The target is cytidylate kinase: MSSKIIIINGPPGVGKSTTAELLAQSFQNSVCIRGDDIKHWIVNRNSKDLTKGLTYINGGACCRNYLQAGYELIVFEYVFTKKADVERFIENCGIKESCFLFTLIAPLSIIKQREKLRFNRKPLGEAVDIAYDDIIKNKSDLGTFIDTEFISPQEVCELIHIRCFPKA

The starting binder is a nanobody, numbered sequentially along its chain: QVQLVESGGGLVQSGDSLRLSCTASGRDLFYFIFGWYRQAPGKRRELVADIKILGRTNYADSVKGRFTISRDNTKDTVYLQMNSLKPEDTAVYYCNAYDVINGDNYWGKGTQVTVSS

Predicted structure:
Amino acid sequence: MSSKIIIINGPPGVGKSTTAELLAQSFQNSVCIRGDDIKHWIVNRNSKDLTKGLTYINGGACCRNYLQAGYELIVFEYVFTKKADVERFIENCGIKESCFLFTLIAPLSIIKQREKLRFNRKPLGEAVDIAYDDIIKNKSDLGTFIDTEFISPQEVCELIHIRCFPKA
Amino acid sequence: QVQLVESGGGLVQSGDSLRLSCTASGRDLFYFIFGWYRQAPGKRRELVADIKILGRTNYADSVKGRFTISRDNTKDTVYLQMNSLKPEDTAVYYCNAYDVINGDNYWGKGTQVTVSS
Repeated sequence: MSSKIIIINGPPGVGKSTTAELLAQSFQNSVCIRGDDIKHWIVNRNSKDLTKGLTYINGGACCRNYLQAGYELIVFEYVFTKKADVERFIENCGIKESCFLFTLIAPLSIIKQREKLRFNRKPLGEAVDIAYDDIIKNKSDLGTFIDTEFISPQEVCELIHIRCFPKA
Repeated sequence: QVQLVESGGGLVQSGDSLRLSCTASGRDLFYFIFGWYRQAPGKRRELVADIKILGRTNYADSVKGRFTISRDNTKDTVYLQMNSLKPEDTAVYYCNAYDVINGDNYWGKGTQVTVSS
């Protein structure tokens, strides 16, 4: 019906990319954007002042462009730990009412097991702990939480679909 | 917020069948994982079976092939069909509902199942 931007948040290793890809694949005219891809457009990240916040700004702007182009679903997945980052992203989307934020979570031990088993990727170590702790600390600012410990990525997508596209 | 009422327990003989029912009240129950747990005297409460929002089921090894969990969303009711009952199935059976969004567990008061040899 109306176009939507769905933000898939969560600590590294929780399964954001898998969920985001499955959700986008369920729609004919959809876009799936990884914040990490946008972050890595900067070749030499030698100046923190120049790169500050750009992934959230550019991610929001990209989602705005696809929304304005008429795509039914734009899925953006990245790590959001702070209210300010969420606000920065949504401001650049331009239409707050079209934005839905979901935070995927599971017990830290499960996330670490999932992250350790990821094929062809270096373990993220302390970064996982830090992101997890910040997400829990700021839970009230980070949208709807979905506990993924006991449900599959397909079931997570169904929950998101029902919540964002309720039957009349 | 969510109330669970079990029924269907009782005393039966080894080899008999029994069907437990759990009726739930509340809004948005479609998004819950429902399960049956049991607790025999002197033992810890253990999972018997659960059923996910898309109908995917999981069973304890001790009941596979004998028990079947199902849910009827039009009646807000979860069933446990228990076939080929054994004395070791004797326990209080509890209905559980888990809200994956809010992280809340709800428990019924339980229904006694006694299987005589």

All structures here are computed rather than measured, so read every effect on binding as a prediction.

The first mutant carries K52Y in the binder's CDR2, where the lysine rests against the target's F150. In this variant, the predicted interaction with the target is weakened. It has no reliable bound pose, so the cause is uncertain, but a rigid aromatic ring may not fit where the flexible lysine does. The starting design remains the parent sequence.

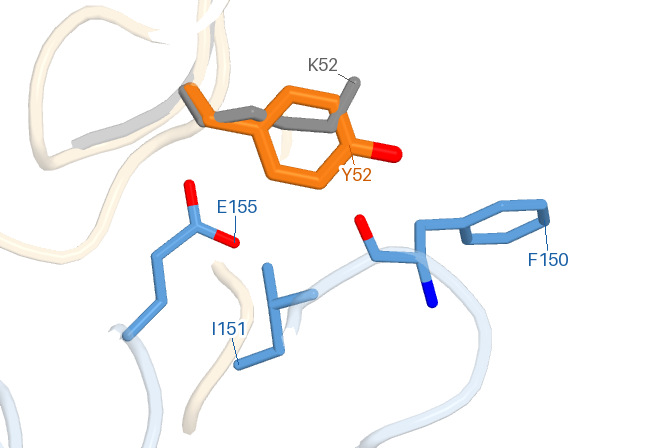
K52Y laid onto the parent's pose, with the old side chain in gray, the new one in orange and the target's F150, I151 and E155 in blue. The close-ups each come from a single predicted structure, whose polar contacts are dashed; the text counts only contacts that most of the models share.

R56Y replaces a CDR2 arginine that forms a salt bridge with the target's E155. Swapping in tyrosine is expected to leave the nanobody a weaker binder. The new contacts cannot be placed with confidence, though a neutral phenol is probably a poor substitute for a guanidinium group paired with a carboxylate.

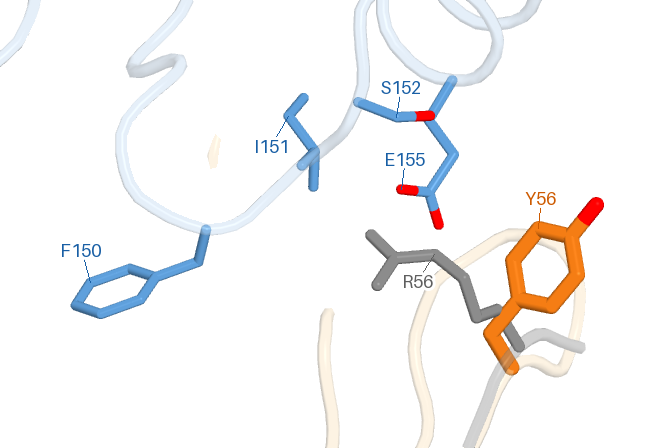
R56Y with the target's F150, I151, S152 and E155.

In CDR3, I101T changes an isoleucine that only grazes the target's T144, F145 and R163. The mutant is dropped, as it is predicted to bind worse. No dependable pose emerges, and such light contacts do little to explain the loss. The size and nonpolar surface of isoleucine may matter more than they suggest.

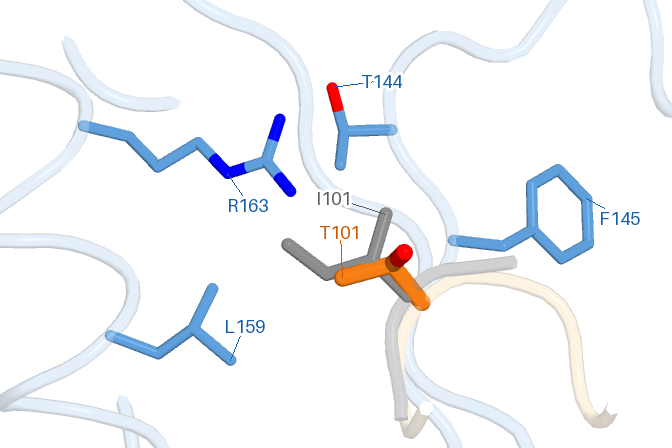
I101T with the target's T144, F145, L159 and R163.

I53N puts an amide in place of a CDR2 isoleucine that lies against the target's E155 and L159. In this mutant, the modelled interaction is strengthened, and it becomes the parent sequence. N53 stays against E155 but leaves L159. In the binder's CDR1, F30 picks up the target's L159, while Y31 loses the target's I162. A polar amide is plausibly a better neighbor for a glutamate than a hydrocarbon is, and the shift in CDR1 may also contribute.

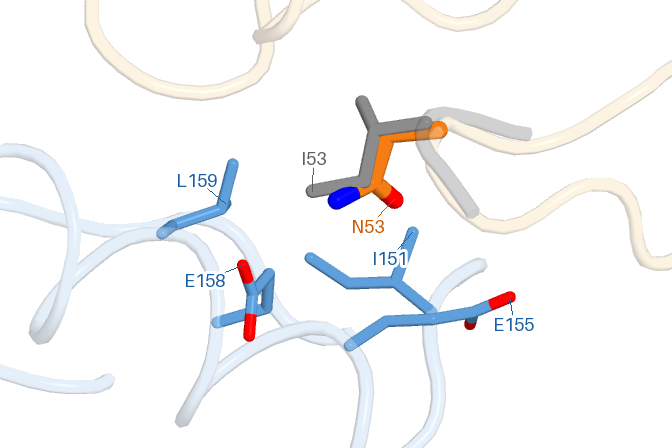
I53N with the target's I151, E155, E158 and L159.

V100P alters a CDR3 valine whose backbone hydrogen-bonds to the backbone of the target's D147. Swapping in proline is predicted to make the nanobody a much weaker binder, and no trustworthy pose is found. Proline has no amide hydrogen and restricts the main chain, so it probably disturbs the geometry that this pairing needs.

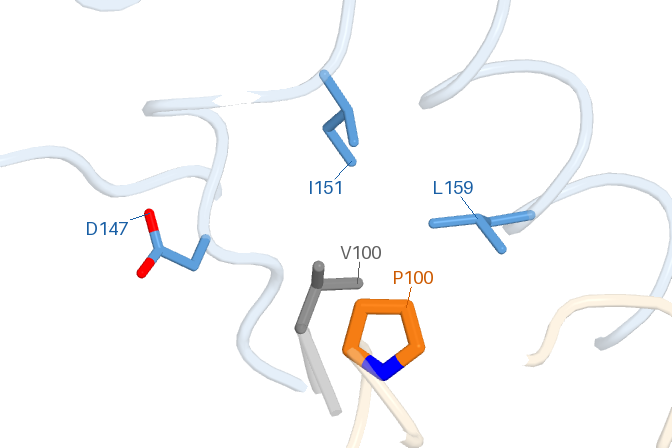
V100P with the target's D147, I151 and L159.

R56K exchanges one basic residue for another. In the current parent sequence, the binder's R56 makes its salt bridge with the target's E155 and also hydrogen-bonds to the target backbone at F150. The mutant is discarded, with far worse computed binding and no settled pose. Lysine keeps the charge, which suggests that the reach and hydrogen-bonding geometry of arginine are needed as well.

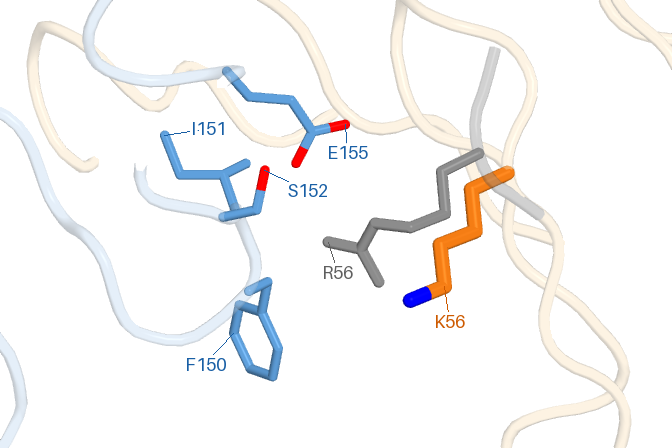
R56K beside target residues F150, I151, S152 and E155.

L54K brings a positive charge to a CDR2 position where leucine packs against the target's E155 and E158. In this variant, the predicted interaction is greatly weakened. The mutant cannot be placed reliably, so there is no evidence of a new salt bridge. Leucine may be fitting against the nonpolar stems of the glutamates, a role that a nearby opposite charge would not replace.

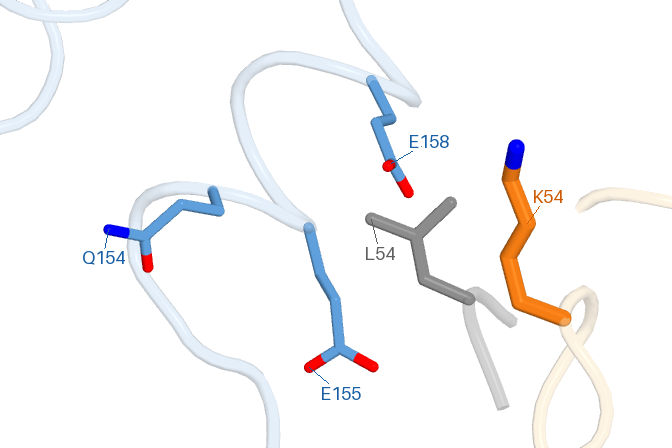
L54K with the target's Q154, E155 and E158.

V100I adds a methylene to the binder valine that pairs, backbone to backbone, with the target's D147. With isoleucine swapped in, the nanobody is expected to be a far weaker binder. Its pose is unresolved. Unlike proline, isoleucine can make the same backbone bonds as valine, so a likely reading is that extra bulk also upsets the close approach of this loop.

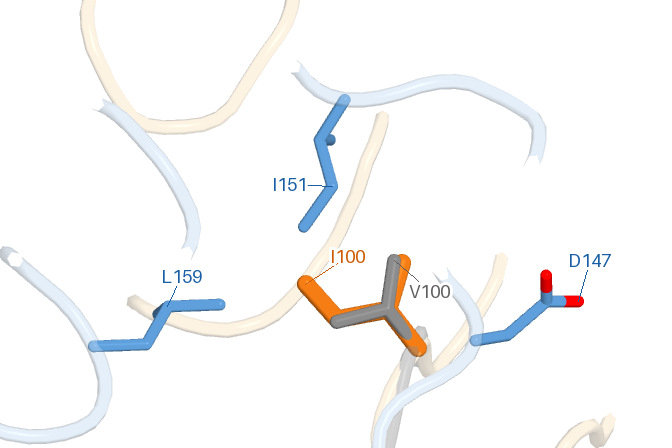
V100I beside target residues D147, I151 and L159.

R56Y is now made in the parent sequence carrying I53N, where the arginine engages both E155 and the F150 backbone on the target. The mutant is set aside because it is predicted to bind much worse. Again there is no convincing pose. Tyrosine presumably cannot bridge a carboxylate and a backbone carbonyl as arginine can.

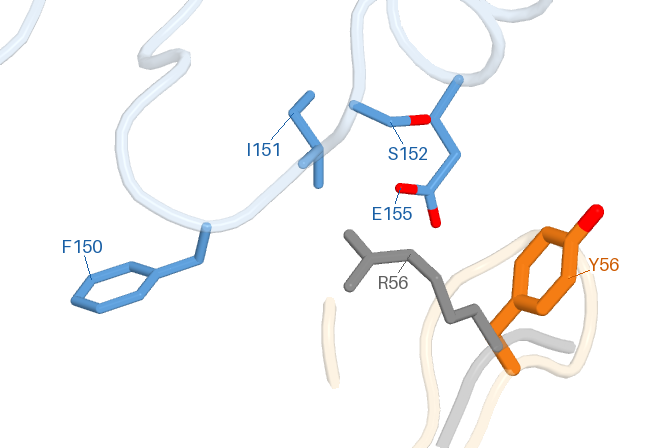
R56Y with target residues F150, I151, S152 and E155 around it.

I101W places a large aromatic group in CDR3, where the isoleucine now sits against the target's T144. In this mutant, the computed interaction is sharply weakened, and the new contacts cannot be assigned. Since the smaller, polar threonine also loses ground, the position appears to suit a medium-sized aliphatic side chain.

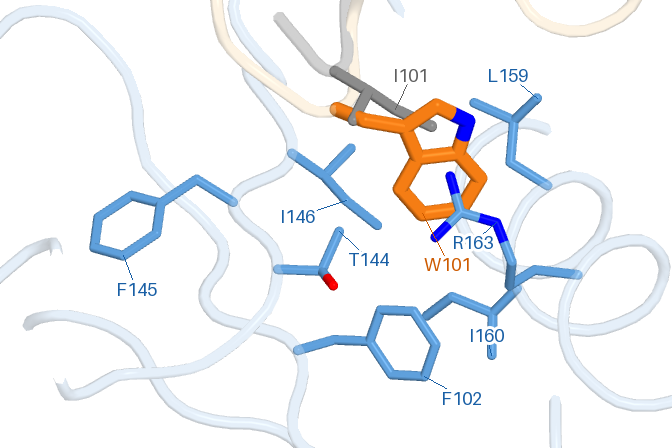
I101W with nearby target residues, including T144, F145, I146, L159 and R163.

Y31P changes a CDR1 tyrosine that leans on the target's L159. Swapping in proline is predicted to leave the nanobody a stronger binder, so the change joins I53N in the parent sequence. P31 only brushes L159, and the binder's K52 no longer rests on the target's F150. These contacts do not explain the gain. One possibility is that proline holds CDR1 in a shape suited to this surface.

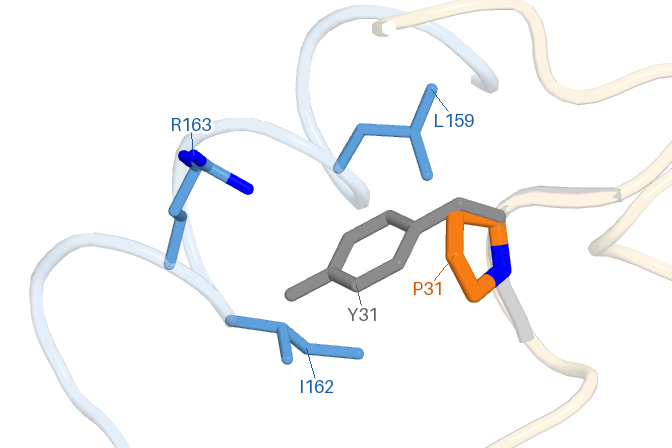
Y31P with the target's L159, I162 and R163.

Y98L replaces a CDR3 tyrosine that both lies against the target's D147 and hydrogen-bonds to it. The mutant is not kept, as its modelled binding is worse. L98 contacts the target's F150 instead, and the binder's R56 loses its hydrogen bond to the backbone of that same residue. The new nonpolar contact apparently does not repay the lost polar ones.

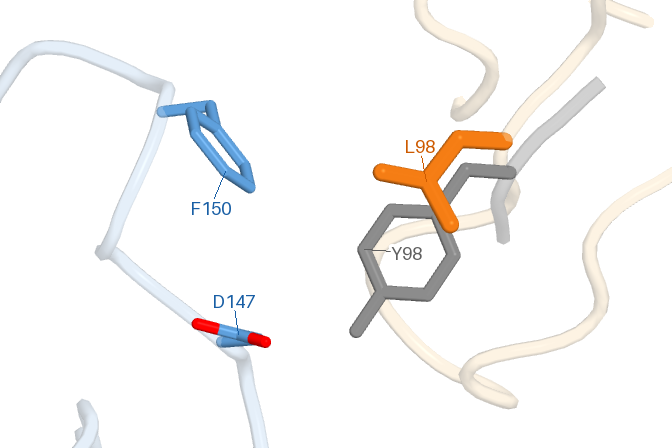
Y98L with the target's D147 and F150.

L54V shortens the CDR2 leucine, which in this parent sequence touches the target's Q154, E155 and E158. In the valine variant, the predicted interaction is much weaker, with no well-defined pose. Nonpolar character alone seems insufficient. Taken with L54K, the result points to the length and branching of leucine as what fits this face of the target helix.

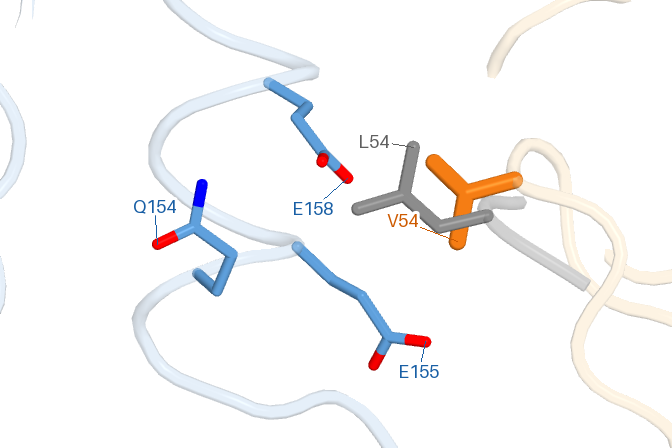
L54V beside target residues Q154, E155 and E158.

R56H puts an imidazole where the binder's arginine links the target's E155 and F150 backbone. Swapping in histidine is expected to give a far weaker binder. No secure pose is available, but histidine is shorter and mostly uncharged at neutral pH, so it is unlikely to reproduce that link.

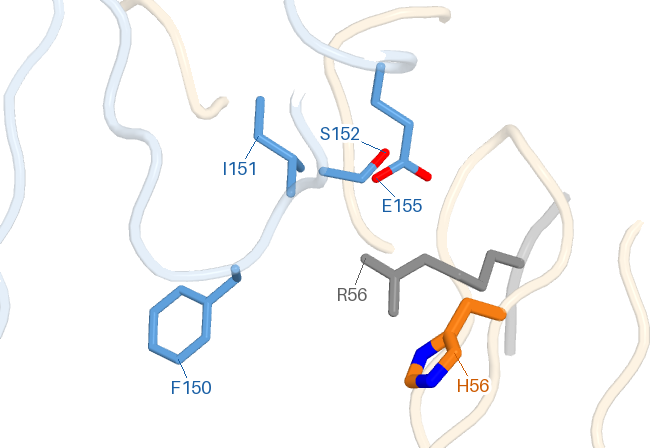
R56H with the target's F150, I151, S152 and E155.

R56N substitutes a small amide for the same binder arginine, with its salt bridge to the target's E155 and hydrogen bond to the F150 backbone. This mutant is dropped, with much worse predicted binding and an uncertain pose. Asparagine can donate hydrogen bonds but has neither the charge nor the length. Every replacement tried here is consistent with a need for the whole guanidinium group on its long side chain.

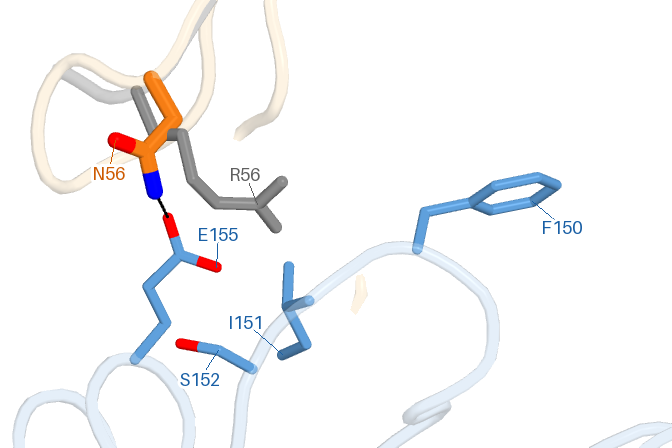
R56N beside target residues F150, I151, S152 and E155.

G103M adds a side chain at a CDR3 glycine that has no consistent contact with the target. The mutant is a keeper, predicted to bind better, and it becomes the parent sequence. M103 settles against the target's F145 and D147. A flexible thioether is a good partner for an aromatic ring, so the gain probably comes from extending the interface onto F145.

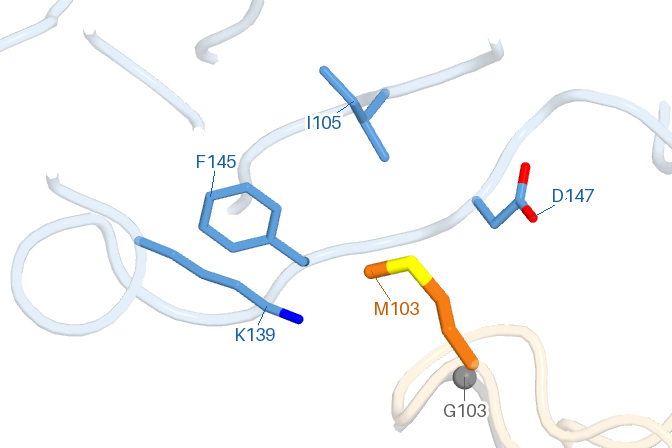
G103M with the target's I105, K139, F145 and D147.

The best design overall combines I53N, Y31P and G103M: QVQLVESGGGLVQSGDSLRLSCTASGRDLFPFIFGWYRQAPGKRRELVADIKNLGRTNYADSVKGRFTISRDNTKDTVYLQMNSLKPEDTAVYYCNAYDVINMDNYWGKGTQVTVSS

It is predicted to bind far better than the starting nanobody, although confidence in its modelled interface is only moderate.

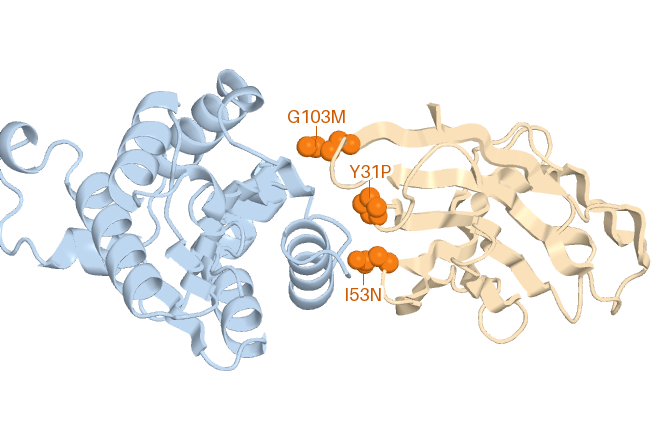
The whole final complex, with the target in pale blue, the binder in pale orange and the side chains that differ from the start as orange spheres.

The predictions favor a binder that surrounds the target's E155 with CDR2. That calls for arginine at binder position 56, to pair with E155 and reach the F150 backbone, and leucine at 54, to lie across E155 and E158. Asparagine is preferred to isoleucine at 53, and in the final model it hydrogen-bonds to the E155 backbone. Lysine is preferred to tyrosine at 52, and it too ends up against E155.

Around the target's D147, the favored CDR3 has a hydrogen-bonding tyrosine at 98, a compact valine at 100 for the backbone pairing, and a methionine at 103 that also covers the target's F145. A medium-sized isoleucine at 101 rests on the target's R163. In CDR1, F30 covers the target's E158, L159 and I162, and I33 covers its F150 and I151, though neither binder position is varied here. Proline is favored over tyrosine at 31 despite making little contact.

The changes to avoid, by these predictions, are replacing the binder's R56, giving up the hydrogen bond from Y98, putting proline at 100, and making 101 either small and polar or very bulky. Conservative changes deserve the same caution, since R56K, L54V and V100I each bring a large predicted loss of binding.